The target is a DUF4952 domain-containing protein from an unclassified Stenotrophomonas.

Target sequence, possibly a single domain of the protein: MICFPLFHHAPGILLLASLSGGAPAQALAEWEQQGRADGLARPDTPCQDFLQAMGRKPAGLEYVGCSQDDASYIKPMQAHYRVAGARAGQVEAYLHATFGMPVLRYVCCGWSNGAPYYWREGPDTVRYQIGMGVESLPHERSQWWRIEAFNVTVEVLRQSP

Starting minibinder sequence: MKIIKAIRDGDEYYAIDEDGRKLMIKIEKDYVEAYVMKNGFWKPLQSRKIIEELRKQLEEMEKNGEVIEVKR

All structures and binding effects here are computational predictions, not experimental measurements.

Trial 1. After the mutation N39F, is the binder predicted to bind the target more or less avidly?

Result: Less avidly, it seems, so the starting design remains the parent sequence, the best so far, on which the next trial builds. The binder's loop residue N39 only grazes target G133, E135 and N151. With phenylalanine, no reliable binding pose emerges, perhaps because a large nonpolar ring suits this polar spot poorly.

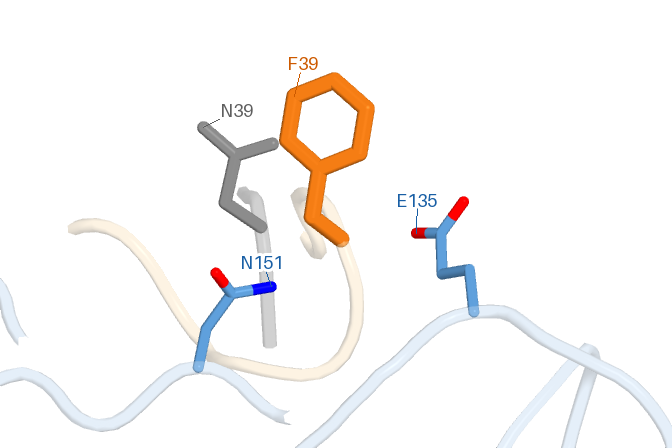
N39F near target E135 and N151, with the old side chain gray, the new one orange and target residues blue. Dashes in these pictures mark polar contacts in a single prediction; the text counts only contacts that most of the models share.

Trial 2. What does Y14A do to predicted binding?

Result: It weakens binding and is dropped. Y14, on the binder's second strand, makes only glancing contact with target A115, yet the alanine variant cannot be placed with confidence. So light a contact hardly explains the loss; the ring may help support the binder's own sheet.

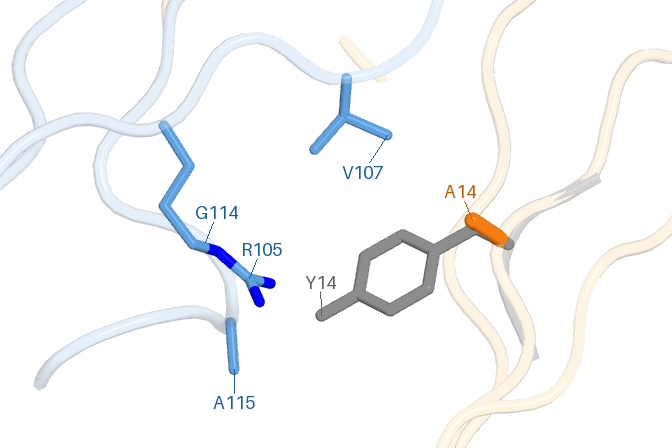
Y14A, overlaid on the earlier design's pose, near target R105, V107, G114 and A115.

Trial 3. Does Y14R+F41H make this a better binder in the model?

Result: No, a worse one, and neither mutation is kept. Besides replacing Y14, the pair removes the phenylalanine on binder strand 5 that rests against target Q129, T153 and E155. The pose is again uncertain, and the blame cannot be divided between the mutations.

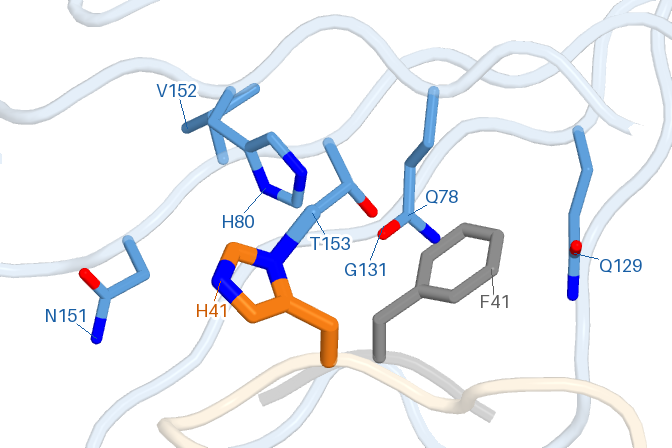
F41H near target Q78, H80, Q129, N151 and T153.

Trial 4. After P44R, is the binder expected to bind more or less avidly?

Result: Far more avidly, and P44R enters the parent sequence. The proline on binder strand 5 merely brushes target I74, Q129 and E155, whereas arginine hydrogen-bonds to target Y118 and lies against P161. Its reach and polar tip probably account for the gain, and removing proline may also favor the strand.

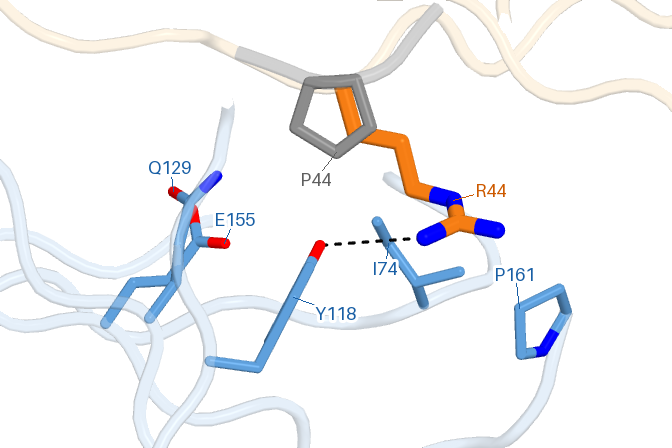
P44R with target I74, Y118, Q129, E155 and P161.

Trial 5. What does M61K do to computed binding?

Result: It strengthens binding and is carried forward. Neither residue makes lasting contact with the target from this position in the binder's helix, and binder W42 loses a hydrogen bond to the target G114 backbone. The contacts do not explain the improvement.

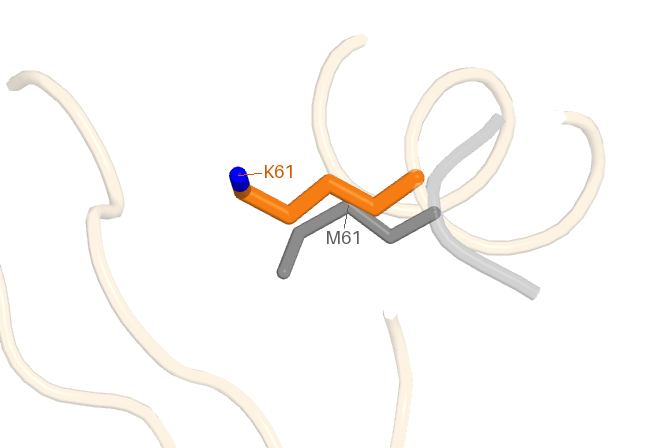
M61K, with no target residue near enough to draw.

Trial 6. Does Q46E make this a better binder, as predicted?

Result: Yes, and it joins the parent sequence. In this binder loop, glutamate keeps glutamine's hydrogen bonds to target S72 and the Y73 backbone, and its packing against I74. It gives up the bond to the I74 backbone but now also leans on Y73. Elsewhere, binder G40 forms a backbone-to-backbone bond with target M132, while binder N39 loses its backbone bond to target N151. The carboxylate, a strong hydrogen-bond acceptor, may suit this target loop better than an amide.

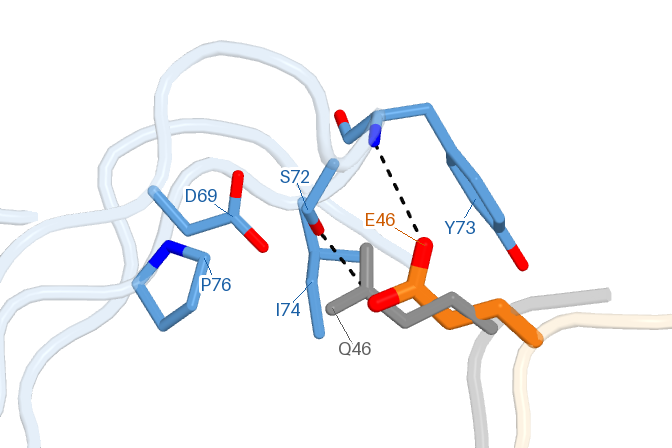
Q46E beside target D69, S72, Y73, I74 and P76.

Trial 7. After K22F+R72V, does the modelled binder bind more or less avidly?

Result: Less avidly, so the pair is discarded. K22, on binder strand 3, hydrogen-bonds to the backbone of target V107 and C108 and packs against V107; phenylalanine only rests on C108. Valine at the binder's final position removes a positive charge near target R105. Binder M37 also leaves target S112, binder G40 loses its bond to target M132, and binder W42 switches its bond from target N113 to G114. Losing lysine's hydrogen bonds is a plausible cause, though neither mutation is tested alone.

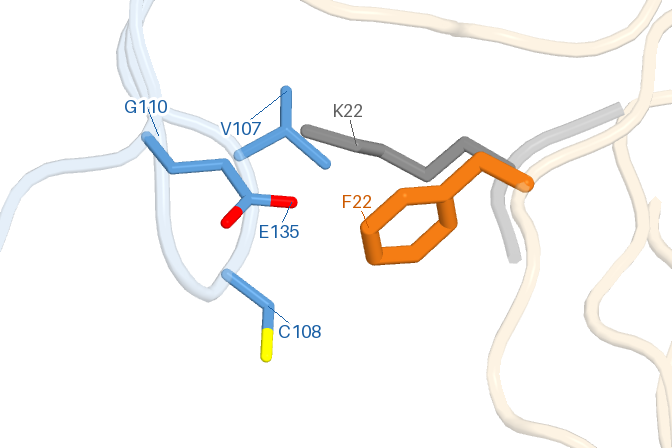
K22F near target V107, C108, G110 and E135.

Trial 8. What does M24Y+R72L do to predicted binding?

Result: It strengthens binding, and both mutations enter the parent sequence. On binder strand 3, M24 touches target P116, while tyrosine covers both A115 and P116. Leucine only skims target R105 but removes the like charge beside it. Binder Y14 loses its packing on target A115, and binder G40 its bond to target M132. Broader packing, reduced repulsion or both could be responsible.

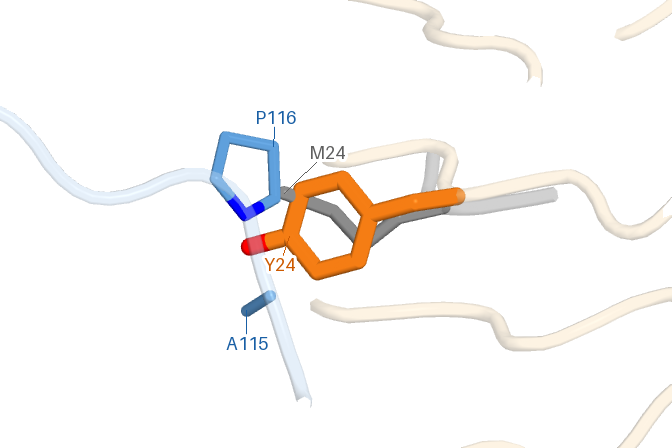
M24Y beside target A115 and P116.

Trial 9. Does W42R make this a better binder in the model?

Result: No, a much worse one, and it is rejected. W42, on binder strand 5, lies across target G114, A115 and P116, hydrogen-bonds to the N113 backbone, and bonds to Q129 through its own backbone. Arginine finds hydrogen bonds to target Q78, S112, N113 and G114 but packs only on P116. Binder F41 also slips from target Q129 and E155 to H80. New polar contacts apparently cannot replace a broad, flat ring on this loop.

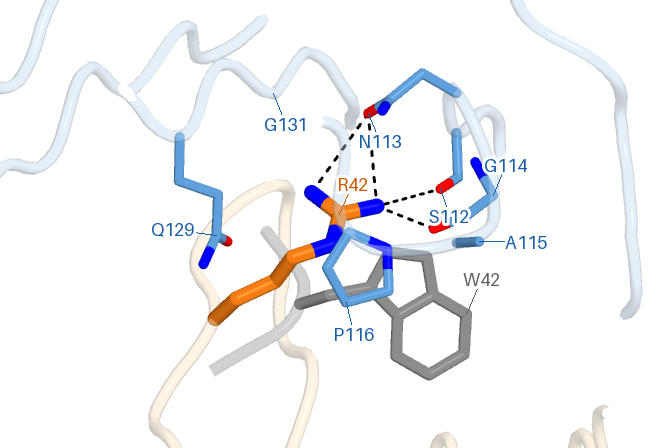
W42R with target S112, N113, G114, A115, P116 and Q129.

Trial 10. After M37W+E46T, is the binder expected to bind more or less avidly?

Result: Far less avidly, and the parent sequence stands. Tryptophan on binder strand 4 keeps methionine's contact with target S112 and adds a hydrogen bond to E135. The short threonine merely touches target S72, losing glutamate's hydrogen bonds and its packing on I74. The pose shifts: binder E33 and Y35 gain bonds to target Y118 and Q129, respectively, but binder K22 loses its bond to target V107 and binder F41 leaves target Q129 and E155. Either mutation could be the cause.

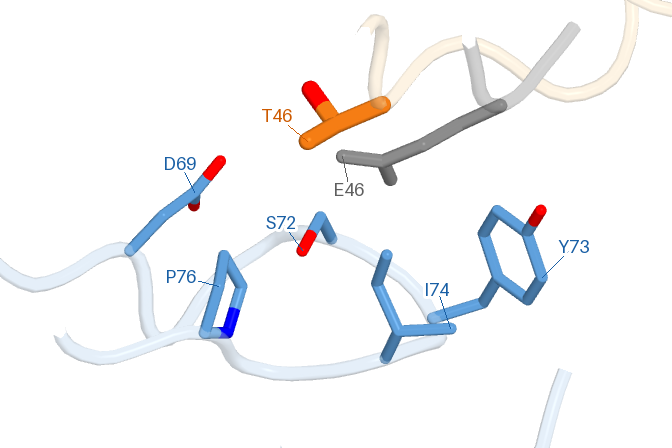
E46T beside target D69, S72, Y73, I74 and P76.

Trial 11. What does L72M do to computed binding?

Result: Nothing notable; binding holds steady and leucine stays. A light touch on target R105 becomes a hydrogen bond from the binder's backbone, and binder K22 gains a salt bridge with target E135, without evident benefit.

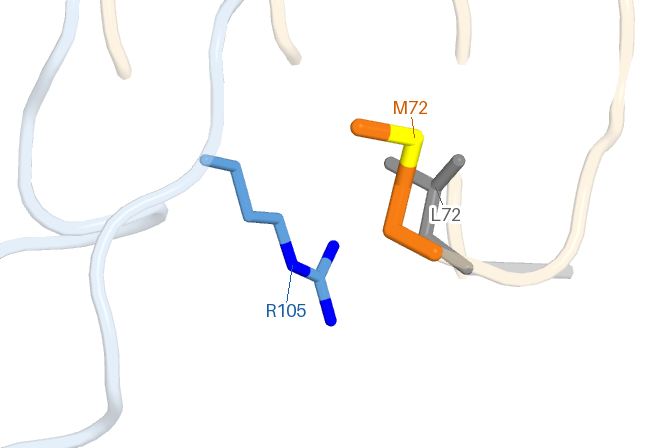
L72M near target R105.

Trial 12. Does M37L make this a better binder, as predicted?

Result: No, it is about the same, so methionine remains. Both side chains sit against target S112, suggesting that either medium-sized nonpolar residue serves.

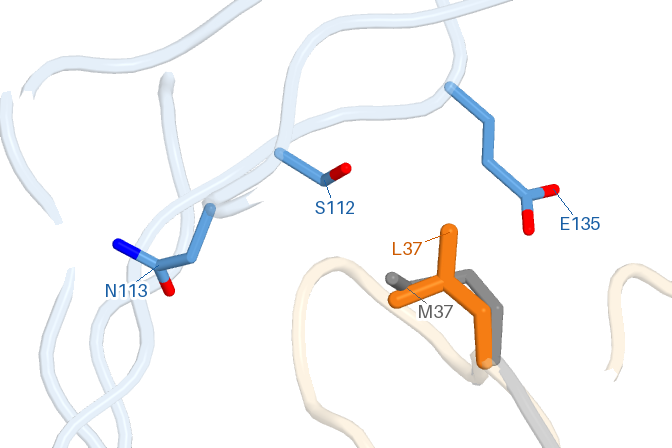
M37L near target S112, N113 and E135.

Trial 13. After F41Q, does the modelled binder bind more or less avidly?

Result: Far less avidly, and the mutation is dropped. Phenylalanine spans target Q129, T153 and E155, whereas glutamine contacts N151 and T153. Binder W42 loses its bonds to target N113 and Q129, gaining one to G114, and binder R44 comes off target P161. Although these target strand residues are polar, they seem to offer a platform for a nonpolar ring, which may steady its neighbors too.

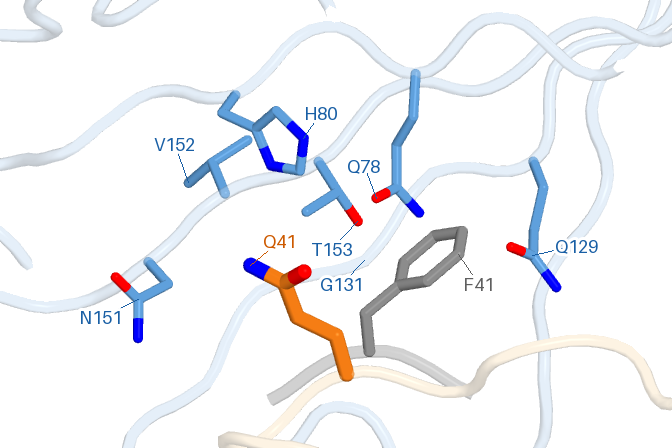
F41Q near target Q78, H80, Q129, N151 and T153.

Trial 14. What does N39H do to predicted binding?

Result: Nothing notable, and asparagine is retained. In the current parent sequence, N39 bonds to target N151 through its backbone, and histidine does likewise. A polar ring thus seems tolerated where phenylalanine was not, although N39F was tried in an earlier parent sequence.

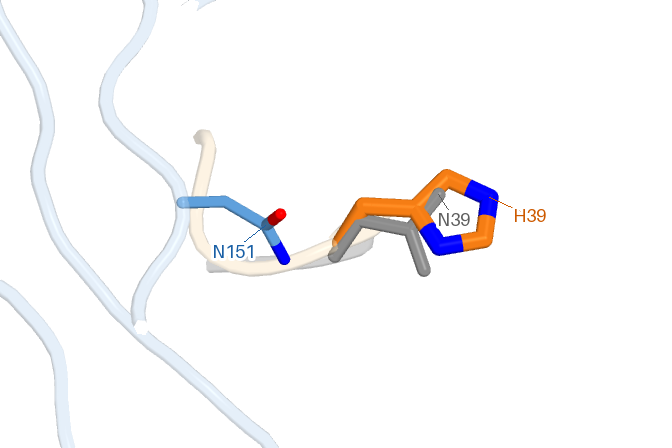
N39H beside target N151.

Trial 15. Does L72F make this a better binder in the model?

Result: No, it is much the same and is not adopted. Like leucine, phenylalanine scarcely reaches target R105, so nonpolar size and shape appear to matter little at this end of the binder.

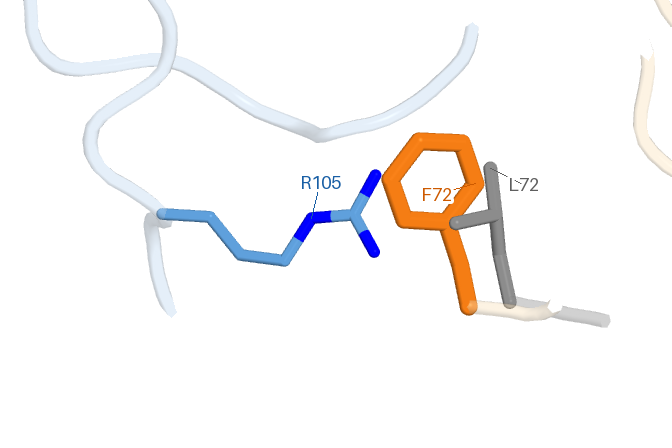
L72F near target R105.

Trial 16. After W42H, is the binder expected to bind more or less avidly?

Result: Less avidly, so tryptophan stays. Histidine preserves the packing on target A115 and P116 and the backbone bond to Q129, but stops packing on G114 and bonds to its backbone instead of N113's. Binder N39 gains contacts with target E135. The loss is milder than with arginine, consistent with a smaller ring doing part of tryptophan's job.

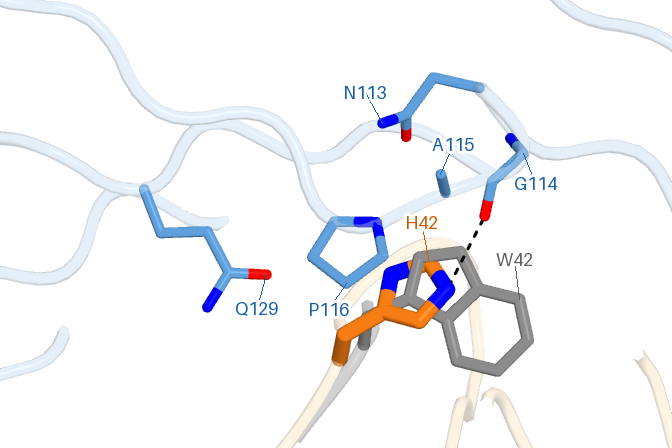
W42H with target N113, G114, A115, P116 and Q129.

Trial 17. What does G40L do to computed binding?

Result: It weakens binding and is not kept. The binder's loop glycine lies lightly against target N113 and G131 through V134. Leucine packs on target V134, E135 and N151, but binder K22 loses its bond to target V107, binder M37 leaves target S112, and binder W42 swaps its bond from target N113 to G114. A side chain here may crowd the interface or strain the loop.

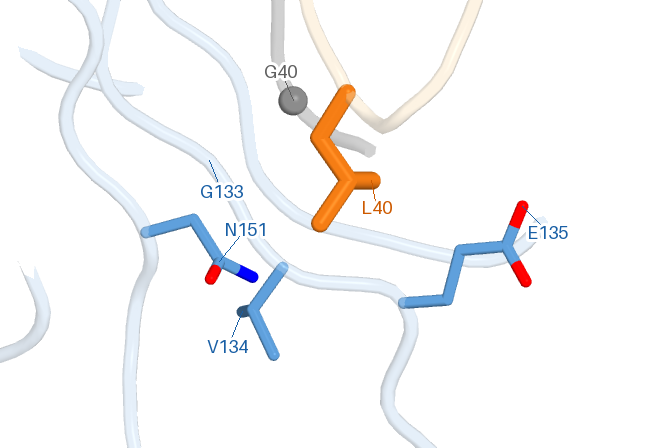
G40L near target G133, V134, E135 and N151.

The best design overall is the one from trial 8, carrying M24Y+P44R+Q46E+M61K+R72L. It has a confidently modelled interface and is predicted to bind far better than the starting design.

Final sequence: MKIIKAIRDGDEYYAIDEDGRKLYIKIEKDYVEAYVMKNGFWKRLESRKIIEELRKQLEEKEKNGEVIEVKL

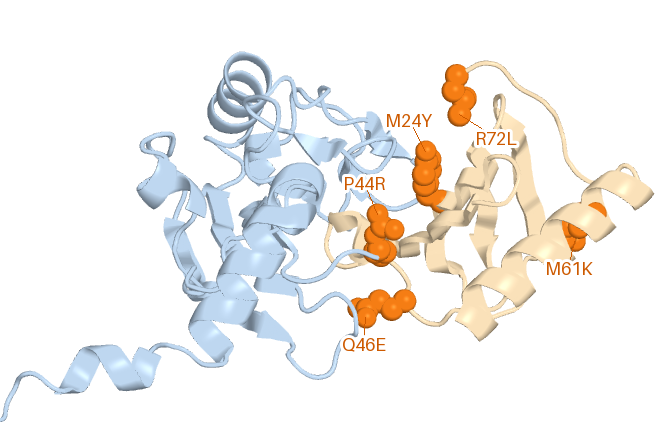
The whole final complex, with the target pale blue, the binder pale orange and side chains that differ from the start as orange spheres.

For this target, the predictions favor an interface built on binder strand 5: phenylalanine at 41 against target Q129, T153 and E155, tryptophan at 42 across target G114 to P116, and arginine at 44 reaching target Y118 and P161. Binder Y24 and Y35 add rings against target P116, E46 supplies an acceptor for the target loop at S72 and Y73, and K22 donates hydrogen bonds to the backbone of target V107 and C108. The support for K22 and Y24 comes from paired mutations and is less certain.

The predictions also favor keeping binder Y14 and K61, for reasons the contacts leave unclear. They allow methionine or leucine at binder position 37, asparagine or histidine at 39, and leucine, methionine or phenylalanine at 72. They argue against phenylalanine at 39, bulk in place of G40, and trading the large rings at 41 and 42 for more polar side chains, even when new hydrogen bonds form.